# Reading an Antibody Interface on Toxin Doc, One Mutation at a Time

The surface the antibody covers on Toxin Doc, the toxin half of a bacterial toxin–antitoxin pair, is mostly helical, with a few loop residues at its edge. It mixes three characters: an acidic patch, a greasy pocket lined with aromatics, and a polar stretch with a lysine.

Target sequence, Toxin Doc: MRYLSTKEIIKINAKVILRYSPGEMIGIKDANALDMAVKQPSQAVFNQELYPEVYEKVAILAINLAKKHPFHNGNKRTALVAMLLFLQLNNCSVAFSRQEAVDFIIMITTSSLDFDSLKSKITNYLRQTAIK

Starting design, an antibody Fv: VH: EVQLQESGPSLVKPSQTLSLTCSVTGDSITIDRWNWIRKFPGNKLEYMGYIRYDGRTYYSPSLKSRISITRDTSKNQHYLQLNSVTSEDTATYYCASSRSPFFPSLLYWGQGTTLTVSS VL: DIVMTQSHKFMSTSVGHRVSITCKASQDIIDDLAWYQQKPGQSPKLLIYWASTRHTGVPDRFTGSGSGTDFTLTISNVQSEDLADYFCQQAYSPTFTFGGGTKLEIK

This is the structural model for those sequences.
């Protein structure tokens, strides 16, 4: 399993700001939130991974980046790009249209589901749309 | 705004193939799934299947051996074929659209077309 | 397939009253439940998606609730134009099955 590093996610955030919202401040707003987002996908208790499936791992990563706001700006686009890159690096491609990408961002930001329910919902959608 | 309309024959004989067309007008840029649904005389709705913007299809297992959903993107039309029909295939057929896997609800519906299978 | 059950095929009420229509899924579908209204001679119309989110233009007297396996559509202050069939549909996993429908009659 190839995980994204803190440095890689910071680079993704800078790139999405420069491309889609140039002029917005680049930088970390909440370092603890960023650390949690990076480390939670690999979290284990008693040598058992809490989130063994790749789709669960990327759902958790996306939720933490989009909703916990580790960056000043670009958190939602960073979540989308990080999720897709994580899948690609682990030989799991998701074929999102432009509209699917927009709808993903809208769904994750407007949902009132608790963390576990939102994770399960995203995991289910990624399984259905994945190209293995 | 998207508008859908079903068209095709109103009567088909048993063992023949049912063929229906869904014509789409309006701005469909936000639509990536095109679904077929039917309503039986007993007021029950049955989900039949879909075709995606990228051509991938899904068919209900109960219909999988008889159903085909295809499209012509240049005409903005989607097609339903159902082979080897029986009187149990008598229903009102709807095409309906949904945005994406994240918004799978059937947002736009055609007016429906009633098809009778009879000798 | 996920089986969707609407336990009441018919319900009757009066203008101004409140009615609740139930829908049960055979497995956990989180909040991926839609409600449709089909008035006589019309195509179905989307009322509610994500169990509780009203589609644009739907009056606020229509309320969706529930999650997991048990869902409810509540119509407050029922109006005569609410005479229709009401269907739930799971939108969680294909095949996207429908409930059997509940016909609301206004006496």
């Amino acid at each position: 399993m190839r995980y994204l590093s803190t440095k890689e996610i910071i680079k993704i955030n800078a790139k999405v700001i420069l491309r889609y919202s140039p002029g917005e401040m680049i930088g970390i707003k909440d370092a603890n939130a960023l650390d949690m987002a990076v480390k939670q996908p690999s979290q284990a208790v008693f040598n058992q991974e809490l989130y063994p499936e790749v789709y669960e791992k990327v759902a958790i990563l996306a939720i933490n980046l989009a909703k916990k706001h580790p960056f000043h700006n670009g958190n939602k686009r960073t979540a989308l790009v990080a999720m897709l890159l994580f899948l690609q690096l682990n030989n799991c491609s998701v074929a999102f249209s432009r509209q699917e990408a927009v709808d993903f961002i809208i769904m994750i930001t407007t949902s009132s589901l608790d963390f576990d329910s939102l994770k399960s919902k995203i995991t289910n959608y990624l399984r259905q749309t994945a190209i293995k | 705004e998207v508008q859908l309309q079903e068209s095709g024959p109103s009567l088909v004989k048993p063992s023949q193939t049912l063929s229906l067309t869904c014509s789409v007008t309006g701005d469909s840029i936000t639509i990536d799934r095109w679904n077929w649904i039917r309503k039986f005389p007993g007021n029950k709705l049955e989900y039949m299947g879909y075709i995606r913007y990228d051509g991938r299809t899904y068919y209900s297992p109960s219909l999988k051996s008889r159903i085909s959903i295809t499209r012509d993107t240049s005409k903005n039309q989607h097609y339903l074929q159902l082979n080897s029909v029986t009187s149990e295939d008598t229903a009102t057929y709807y095409c309906a659209s949904s945005r994406s896997p994240f918004f799978p609800s059937l947002l736009y519906w055609g007016q429906g077309t009633t098809l009778t299978v009879s000798s | 397939d996920i089986v969707m059950t609407q336990s009441h095929k018919f319900m009757s009420t009066s203008v101004g009253h409140r009615v609740s229509i139930t829908c049960k899924a055979s497995q956990d579908i989180i909040d991926d439940l839609a409600w449709y209204q089909q008035k006589p001679g019309q195509s179905p119309k989307l009322l509610i998606y994500w169990a509780s989110t009203r589609h644009t233009g739907v009056p606020d007297r229509f309320t969706g609730s529930g999650s997991g396996t048990d869902f409810t559509l509540t119509i407050s202050n029922v109006q005569s134009e609410d005479l229709a069939d009401y269907f739930c549909q799971q939108a969680y996993s294909p095949t996207f099955t429908f409930g059997g429908g509940t016909k609301l009659e206004i006496k």

Residues are numbered sequentially along each chain shown, not by an antibody scheme. The structures and the effects on binding described here all come from computational prediction; none was measured in a laboratory.

In the starting model, the heavy chain faces the target's acidic Glu100 and Asp103. Its Arg99 forms a salt bridge with Asp103, and its Phe102 sits among the target's Phe96, Phe104, Met107 and Tyr125. The light chain covers the target's Leu113, Lys121, Asn124 and Gln128, with its Asp31 and Asp32 both paired with Lys121. Each variant below is compared with the working design, meaning the best one so far.

## Heavy-chain Arg99→Lys / light-chain Trp50→Asp

Problem: One mutation swaps one positive side chain for another in CDR-H3. The other replaces a large aromatic with a small acid in CDR-L2. Can the interface absorb both?

Solution: The modelled interface deteriorates drastically, so the working design stays as it was. Arg99 had a salt bridge with target Asp103, and Trp50 packed on target Met107; the variant has no dependable placement for either replacement. Lysine keeps the positive charge, so lost charge at 99 is not an obvious cause. Losing the aromatic bulk at 50 may matter more, but the pair cannot be separated.

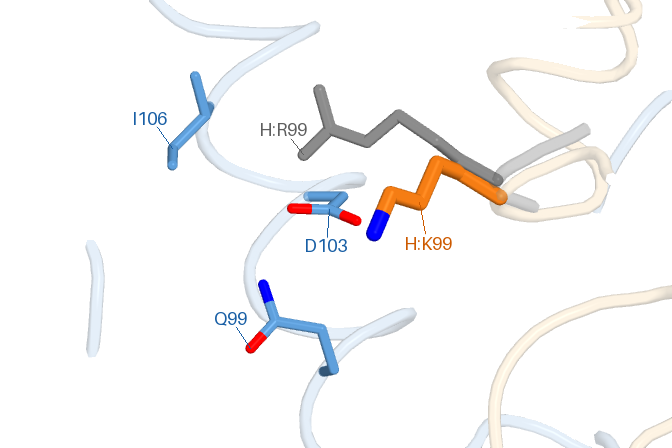
Close-up of heavy-chain Arg99→Lys, with the old side chain in gray, the new one in orange and the target's Gln99, Asp103 and Ile106 in blue. These views use one predicted model apiece and draw its polar contacts as dashes; a bond that most other predictions lack is treated as absent in the text.

## Light-chain Ala91→Val

Problem: This mutation adds a little hydrophobic bulk in CDR-L3. Does the extra size find anything to do?

Solution: Predicted binding is essentially unchanged, and Ala91 is kept. Neither alanine nor valine makes a steady contact with the target, which probably explains the neutral result. Elsewhere, heavy-chain Tyr53 loses a hydrogen bond to target Glu100, at no visible cost.

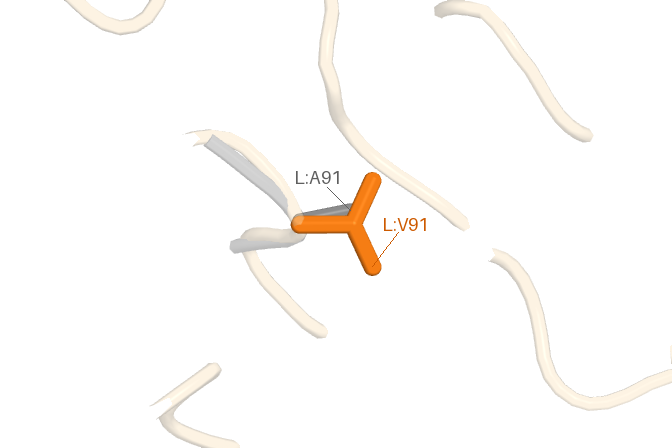
Close-up of light-chain Ala91→Val, where no target residue is close enough to be drawn.

## Heavy-chain Phe102→Val / light-chain Asp31→Phe

Problem: An aromatic in CDR-H3 shrinks to valine, while an acid in CDR-L1 becomes an aromatic. What happens when bulk leaves one loop and arrives in another?

Solution: This variant is predicted to impair binding severely, and neither mutation is kept. Phe102 had packed on target Phe96, Asp103, Phe104, Met107 and Tyr125; Asp31 had packed on Leu113 and formed a salt bridge with Lys121. No reliable pose remains. Valine is probably too small to replace phenylalanine, and phenylalanine cannot pair with a lysine's charge, but the two effects are entangled.

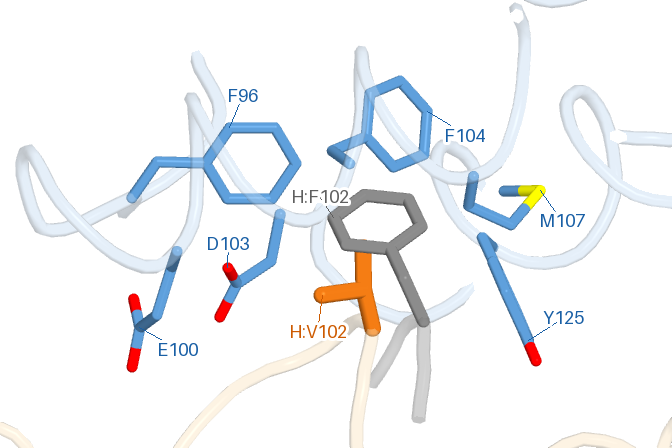
Close-up of heavy-chain Phe102→Val, with the target's Phe96, Glu100, Asp103, Phe104, Met107 and Tyr125.

## Heavy-chain Thr30→Asn / light-chain Asp32→Ser

Problem: Here a small polar residue in CDR-H1 becomes a slightly larger one, and an acid in CDR-L1 becomes a neutral serine. Is the acid needed?

Solution: The modelled interface improves, and both mutations are carried forward. Asn30 packs on target Gln99 just as Thr30 did. Ser32 keeps the hydrogen bond to target Tyr125 but gives up Asp32's salt bridge with Lys121 and its packing on Tyr125. These contacts do not explain the gain; they suggest only that the second acid is dispensable while neighbouring Asp31 still pairs with Lys121.

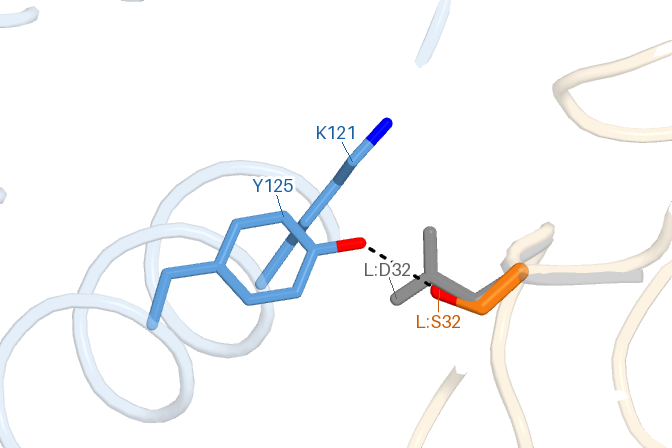
Close-up of light-chain Asp32→Ser, with the target's Lys121 and Tyr125.

## Light-chain Asp31→Tyr / light-chain Tyr92→His

Problem: Position 31 in CDR-L1 trades its acid for an aromatic, and position 92 in CDR-L3 trades a tyrosine for a smaller ring. Can tyrosine do better than phenylalanine did at 31?

Solution: Predicted binding collapses, and the working design is retained. Asp31 had its salt bridge with target Lys121, while Tyr92 packed on Asn124 and made backbone hydrogen bonds to Asn124 and Gln128. The model offers no trustworthy replacement for these contacts. Loss of the negative charge opposite Lys121 is a plausible contributor, though His92 may share the blame.

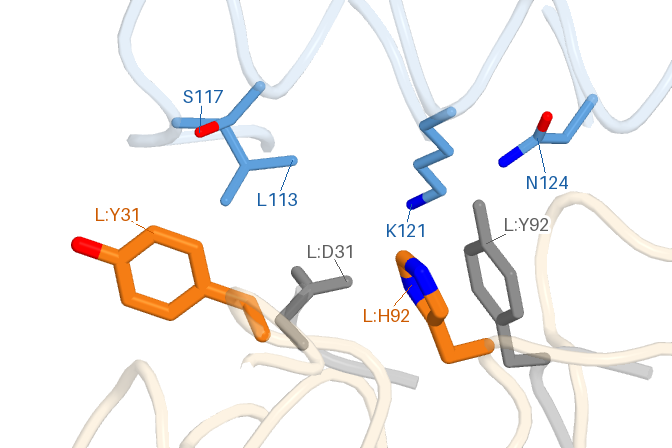
Close-up of light-chain Asp31→Tyr and Tyr92→His, with the target's Leu113, Ser117, Lys121 and Asn124.

## Heavy-chain Ser100→His / light-chain Asp31→Asn

Problem: A small serine in CDR-H3 gives way to a bulkier ring, and Asp31 becomes its closest neutral relative. Is similar shape enough at 31?

Solution: Again the modelled interface deteriorates badly, and nothing is carried forward. Ser100 had packed on target Glu100 and Asp103 and hydrogen-bonded to Asp103; Asp31 had paired with Lys121. Neither new residue is placed with confidence. Asparagine nearly matches aspartate in size but lacks its charge, which again points towards charge, although His100 could equally be at fault.

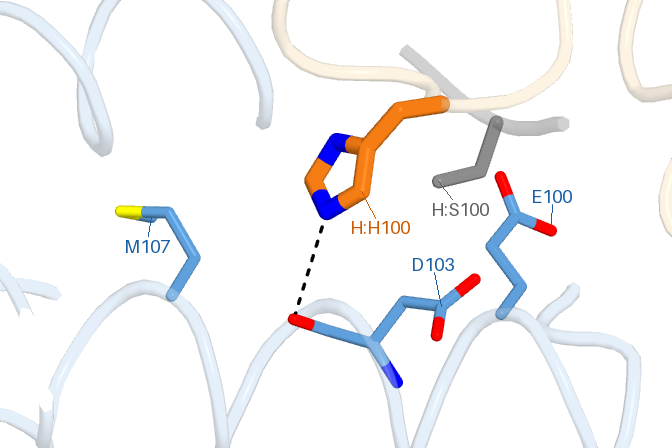
Close-up of heavy-chain Ser100→His, with the target's Glu100, Asp103 and Met107.

## Light-chain Ser32→Gly / light-chain Pro94→Thr

Problem: Ser32 in CDR-L1 loses its side chain altogether, and Pro94 in CDR-L3 becomes a polar threonine. Do these changes add up to anything?

Solution: The modelled interface holds level, so Ser32 and Pro94 stay. Gly32 loses the hydrogen bond to target Tyr125. Pro94's packing on Gln128 is exchanged for a hydrogen bond from Thr94's backbone to the same residue. Heavy-chain Arg52 also gains a hydrogen bond to the backbone of Ala95, while heavy-chain Pro101 stops packing on Thr129. Gains and losses may simply offset.

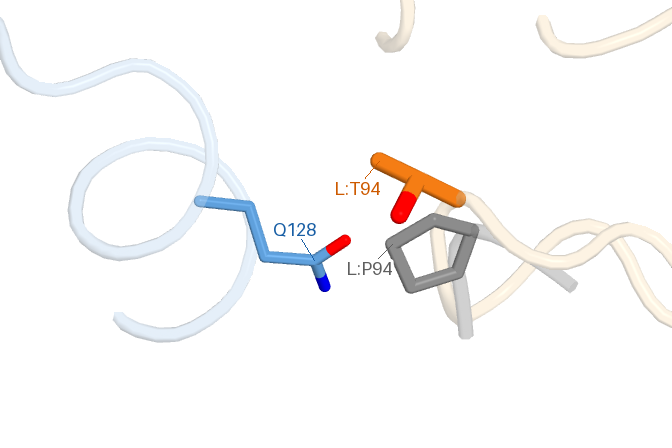
Close-up of light-chain Pro94→Thr, with the target's Gln128.

## Light-chain Tyr92→Glu

Problem: Now position 92 changes alone, from an aromatic to a flexible acid. Can hydrogen bonding stand in for a ring?

Solution: This variant is predicted to impair binding, and Tyr92 remains. Glu92 still hydrogen-bonds to target Asn124, and its backbone still reaches Gln128, but the packing on Asn124 is gone. Heavy-chain Pro101 shifts its packing from Glu100 and Thr129 to Tyr125, and Ser32 loses its hydrogen bond to Tyr125. The likely lesson is that the ring's packing counts for something the polar contacts do not replace.

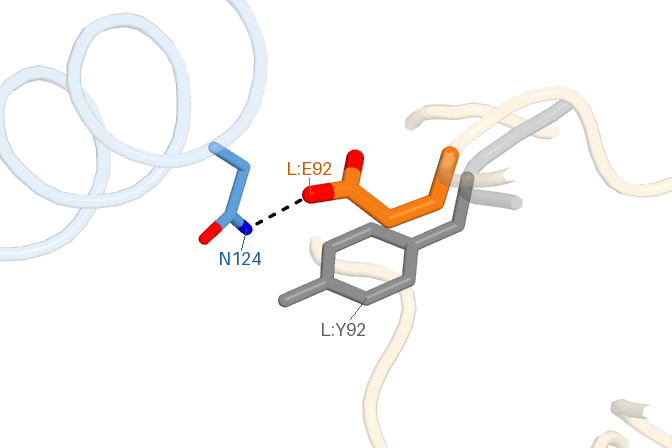
Close-up of light-chain Tyr92→Glu, with the target's Asn124.

## Heavy-chain Asn30→Asp / light-chain Asp31→Gly

Problem: An acid appears in CDR-H1 as another disappears from CDR-L1. Does it matter where the negative charge sits?

Solution: Predicted binding falls steeply, and both mutations are dropped. Asn30 had packed on target Gln99, and Asp31 had held its salt bridge with Lys121; no confident arrangement survives. Glycine can supply neither charge nor side-chain packing opposite Lys121, a reasonable partial explanation, but the contribution of Asp30 remains unknown.

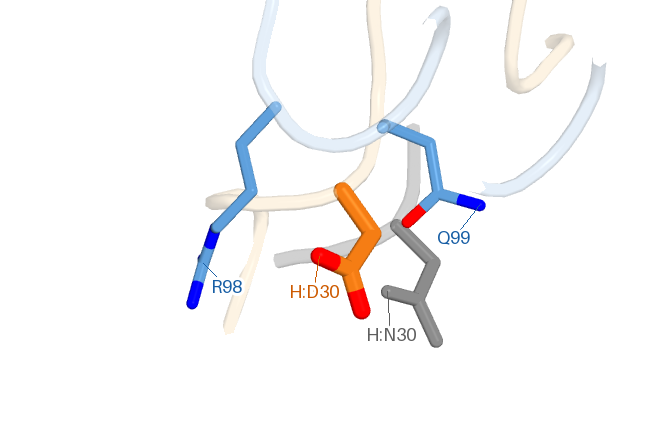
Close-up of heavy-chain Asn30→Asp, with the target's Arg98 and Gln99.

## Light-chain Pro94→Leu

Problem: Position 94 returns, alone this time, with a larger and more flexible hydrophobic residue. Does leucine behave differently from proline?

Solution: The modelled interface improves, and Leu94 joins the working design. Proline packed only on target Gln128; leucine packs on Gln128 and Thr129, and its backbone hydrogen-bonds to Gln128. Its greater reach probably helps. The gain comes despite Ser32 losing its hydrogen bond to Tyr125 and heavy-chain Pro101 trading its contacts with Glu100 and Thr129 for one with Tyr125. Arg52 picks up a hydrogen bond to the backbone of Ala95.

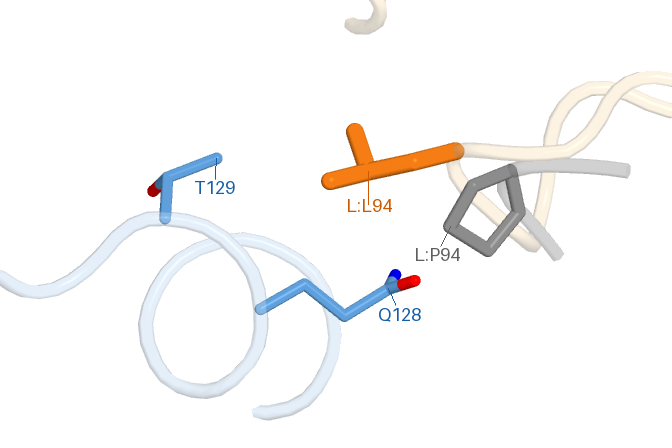
Close-up of light-chain Pro94→Leu, with the target's Gln128 and Thr129.

## Heavy-chain Ser100→Arg / heavy-chain Phe102→Trp

Problem: Two CDR-H3 residues grow: one gains a positive charge near an acidic patch, the other a bigger ring. Is more better?

Solution: The modelled interface deteriorates, and Ser100 and Phe102 stay. Arg100 does form a salt bridge with target Asp103 and packs on Gln99 and Asp103. Trp102, however, merely grazes Asp103, where Phe102 had packed among Phe96, Phe104, Met107 and Tyr125 as well. Tryptophan may be too large for that pocket, and the added salt bridge does not compensate for the pair's overall loss.

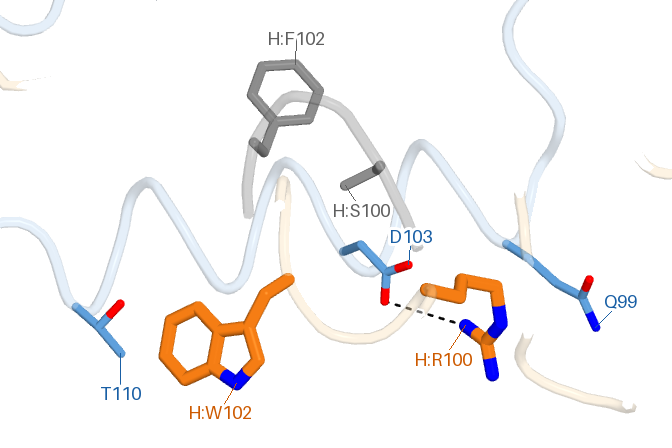
Close-up of heavy-chain Phe102→Trp and Ser100→Arg, with the old binder laid onto the new pose and the target's Gln99, Asp103 and Thr110.

## Heavy-chain Tyr53→Asn / light-chain Ile30→Leu

Problem: A CDR-H2 aromatic becomes a small polar residue, while a CDR-L1 isoleucine becomes its isomer leucine. Which matters more, if either?

Solution: Predicted binding stays about where it was, and neither mutation is adopted. Asn53 loses Tyr53's packing on target Ser97. Leu30 still packs on Ser117, Ser120 and Lys121, missing only Leu113. Similar hydrophobic bulk probably lets leucine stand in for isoleucine, and the contact at 53 appears to be worth little here.

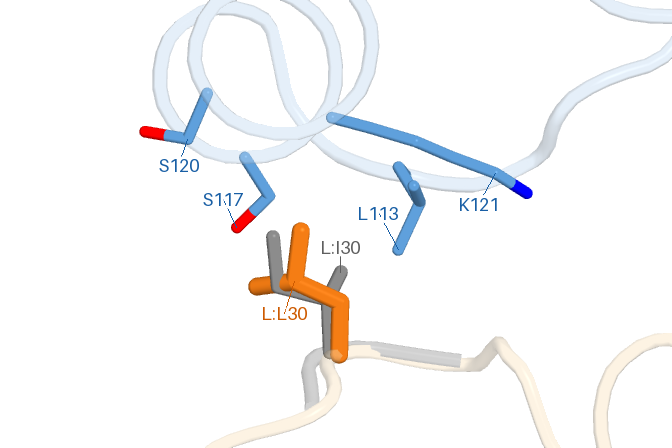
Close-up of light-chain Ile30→Leu, with the target's Leu113, Ser117, Ser120 and Lys121.

## Heavy-chain Pro101→Ile / light-chain Tyr92→Trp

Problem: CDR-H3 exchanges a rigid proline for a branched hydrophobic residue, and CDR-L3 exchanges tyrosine for a larger aromatic. Is there room for both?

Solution: The modelled interface improves greatly, and both mutations are carried forward. Ile101 packs on target Glu100, Gln128 and Thr129, where Pro101 touched only Tyr125. Trp92 keeps the backbone hydrogen bonds to Asn124 and Gln128 and adds packing on Lys121. Phe102 also gains contacts with Glu100 and Thr129, although heavy-chain Arg33 loses a salt bridge with Glu100. Greater hydrophobic coverage is the likely benefit, but the two mutations cannot be ranked.

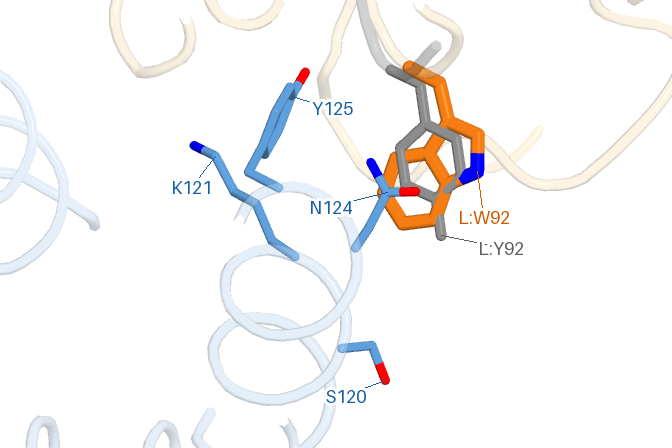
Close-up of light-chain Tyr92→Trp, with the target's Ser120, Lys121, Asn124 and Tyr125.

## Heavy-chain Ser100→Tyr / heavy-chain Phe103→Ile

Problem: An aromatic appears at 100 in CDR-H3 while another vanishes at 103. Can the loop shift its ring along?

Solution: This variant is predicted to impair binding, so the working design is unchanged. Ser100 packed on target Gln99, Glu100 and Asp103 and hydrogen-bonded to Asp103; Tyr100 packs on Asp103 alone. Ile103 loses Phe103's packing on Asp103, and Ile101 no longer reaches Gln128 or Thr129. The bulk of tyrosine may disturb the loop, though the change at 103 could contribute.

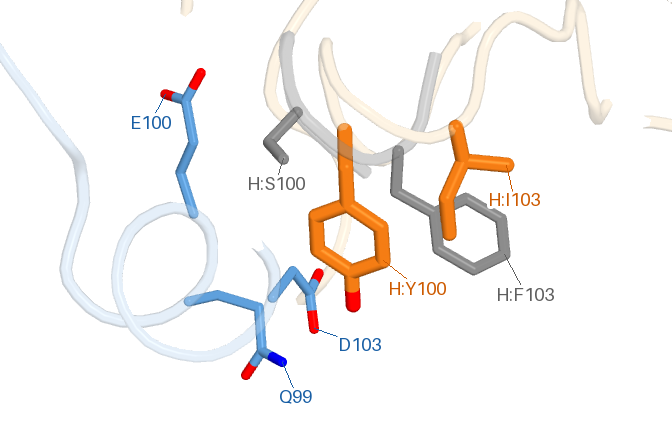
Close-up of heavy-chain Ser100→Tyr and Phe103→Ile, with the target's Gln99, Glu100 and Asp103.

## Heavy-chain Arg52→His

Problem: A long, charged CDR-H2 side chain becomes a shorter ring. With acidic Glu100 nearby, is the arginine essential?

Solution: Predicted binding barely moves, and Arg52 is kept. In the working design it makes only marginal contact with target Glu100 and Lys132, and His52 makes equally marginal contact with Glu100. So weak a starting contact probably leaves little to lose.

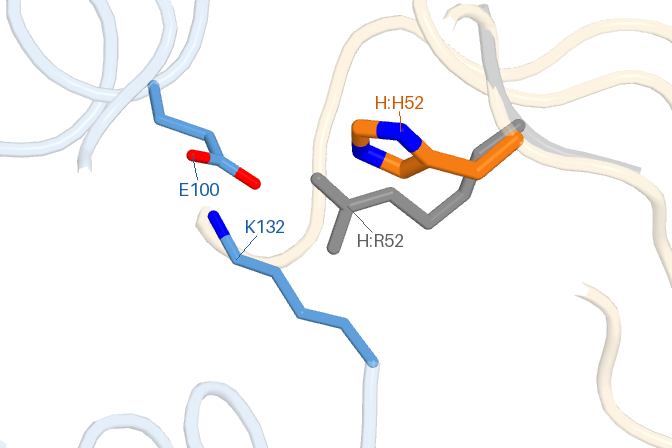
Close-up of heavy-chain Arg52→His, with the target's Glu100 and Lys132.

## Light-chain Ile30→Ser / light-chain Leu94→Asn

Problem: Two hydrophobic light-chain residues, in CDR-L1 and CDR-L3, turn polar. Would a partly polar surface welcome them?

Solution: The modelled interface deteriorates, and Ile30 and Leu94 remain. Ile30 had packed on target Leu113, Ser117, Ser120 and Lys121, and Leu94 on Gln128; their replacements make only glancing contact. New heavy-chain bonds to Glu100, a salt bridge from Arg52 and a hydrogen bond from Tyr53, do not rescue the variant. Lost hydrophobic packing is the likely cause, with the share of each mutation unknown.

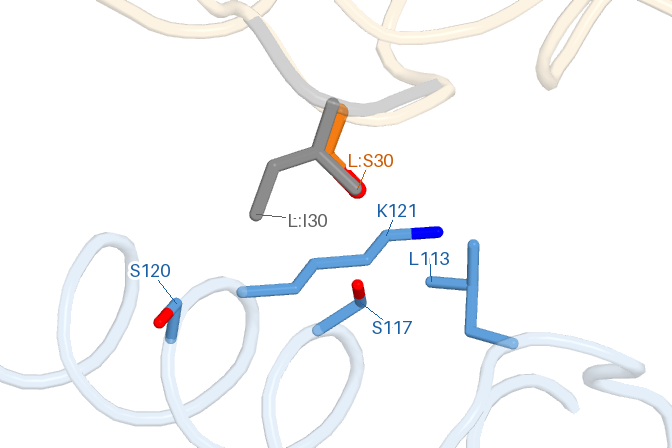
Close-up of light-chain Ile30→Ser, with the target's Leu113, Ser117, Ser120 and Lys121.

## The design that emerges

The best design overall is the one reached with heavy-chain Pro101→Ile / light-chain Tyr92→Trp. Relative to the start it also carries heavy-chain Thr30→Asn and light-chain Asp32→Ser / Pro94→Leu. Its predicted interface is far better than the starting one, and its modelled pose is confident.

Final design: VH: EVQLQESGPSLVKPSQTLSLTCSVTGDSINIDRWNWIRKFPGNKLEYMGYIRYDGRTYYSPSLKSRISITRDTSKNQHYLQLNSVTSEDTATYYCASSRSIFFPSLLYWGQGTTLTVSS VL: DIVMTQSHKFMSTSVGHRVSITCKASQDIIDSLAWYQQKPGQSPKLLIYWASTRHTGVPDRFTGSGSGTDFTLTISNVQSEDLADYFCQQAWSLTFTFGGGTKLEIK

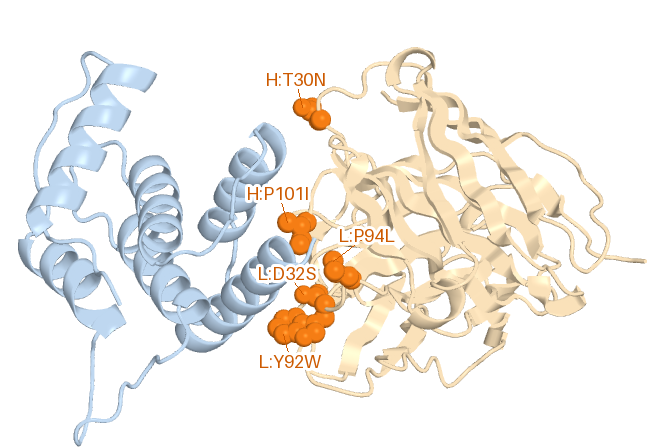
The whole final complex, with the target in pale blue, the binder in pale orange and the side chains that differ from the start shown as orange spheres.

## What this target wants from a binder

The predictions favor a heavy chain that meets the acidic patch and fills the pocket beside it. Arg99 pairs with target Asp103, and its one replacement, lysine, failed only in company with another mutation. Position 100 seems to want a small serine: histidine, arginine and tyrosine all accompany losses, always in pairs. Position 102 favors phenylalanine, since valine and tryptophan both fare worse, again in pairs. Isoleucine at 101 looks promising but was never tested alone.

On the light chain, an acid at 31 suits target Lys121. Phenylalanine, tyrosine, asparagine and glycine all accompany severe losses there, though each had a partner. Position 92 favors a large aromatic: glutamate alone is worse, while tryptophan appears in the strongest gain. Leucine at 94 helps by itself, and a hydrophobic residue at 30 seems preferable to serine. Trp50 packs on Met107, Lys121 and Tyr125 in the final model, so keeping it is prudent.

Some positions look forgiving: light-chain 91 accepts valine and heavy-chain 52 accepts histidine, each with little predicted change. What to avoid is giving up the acid opposite Lys121, trading hydrophobic packing for polar groups at the light-chain edge, or assuming that a new salt bridge will pay for a poorly filled pocket.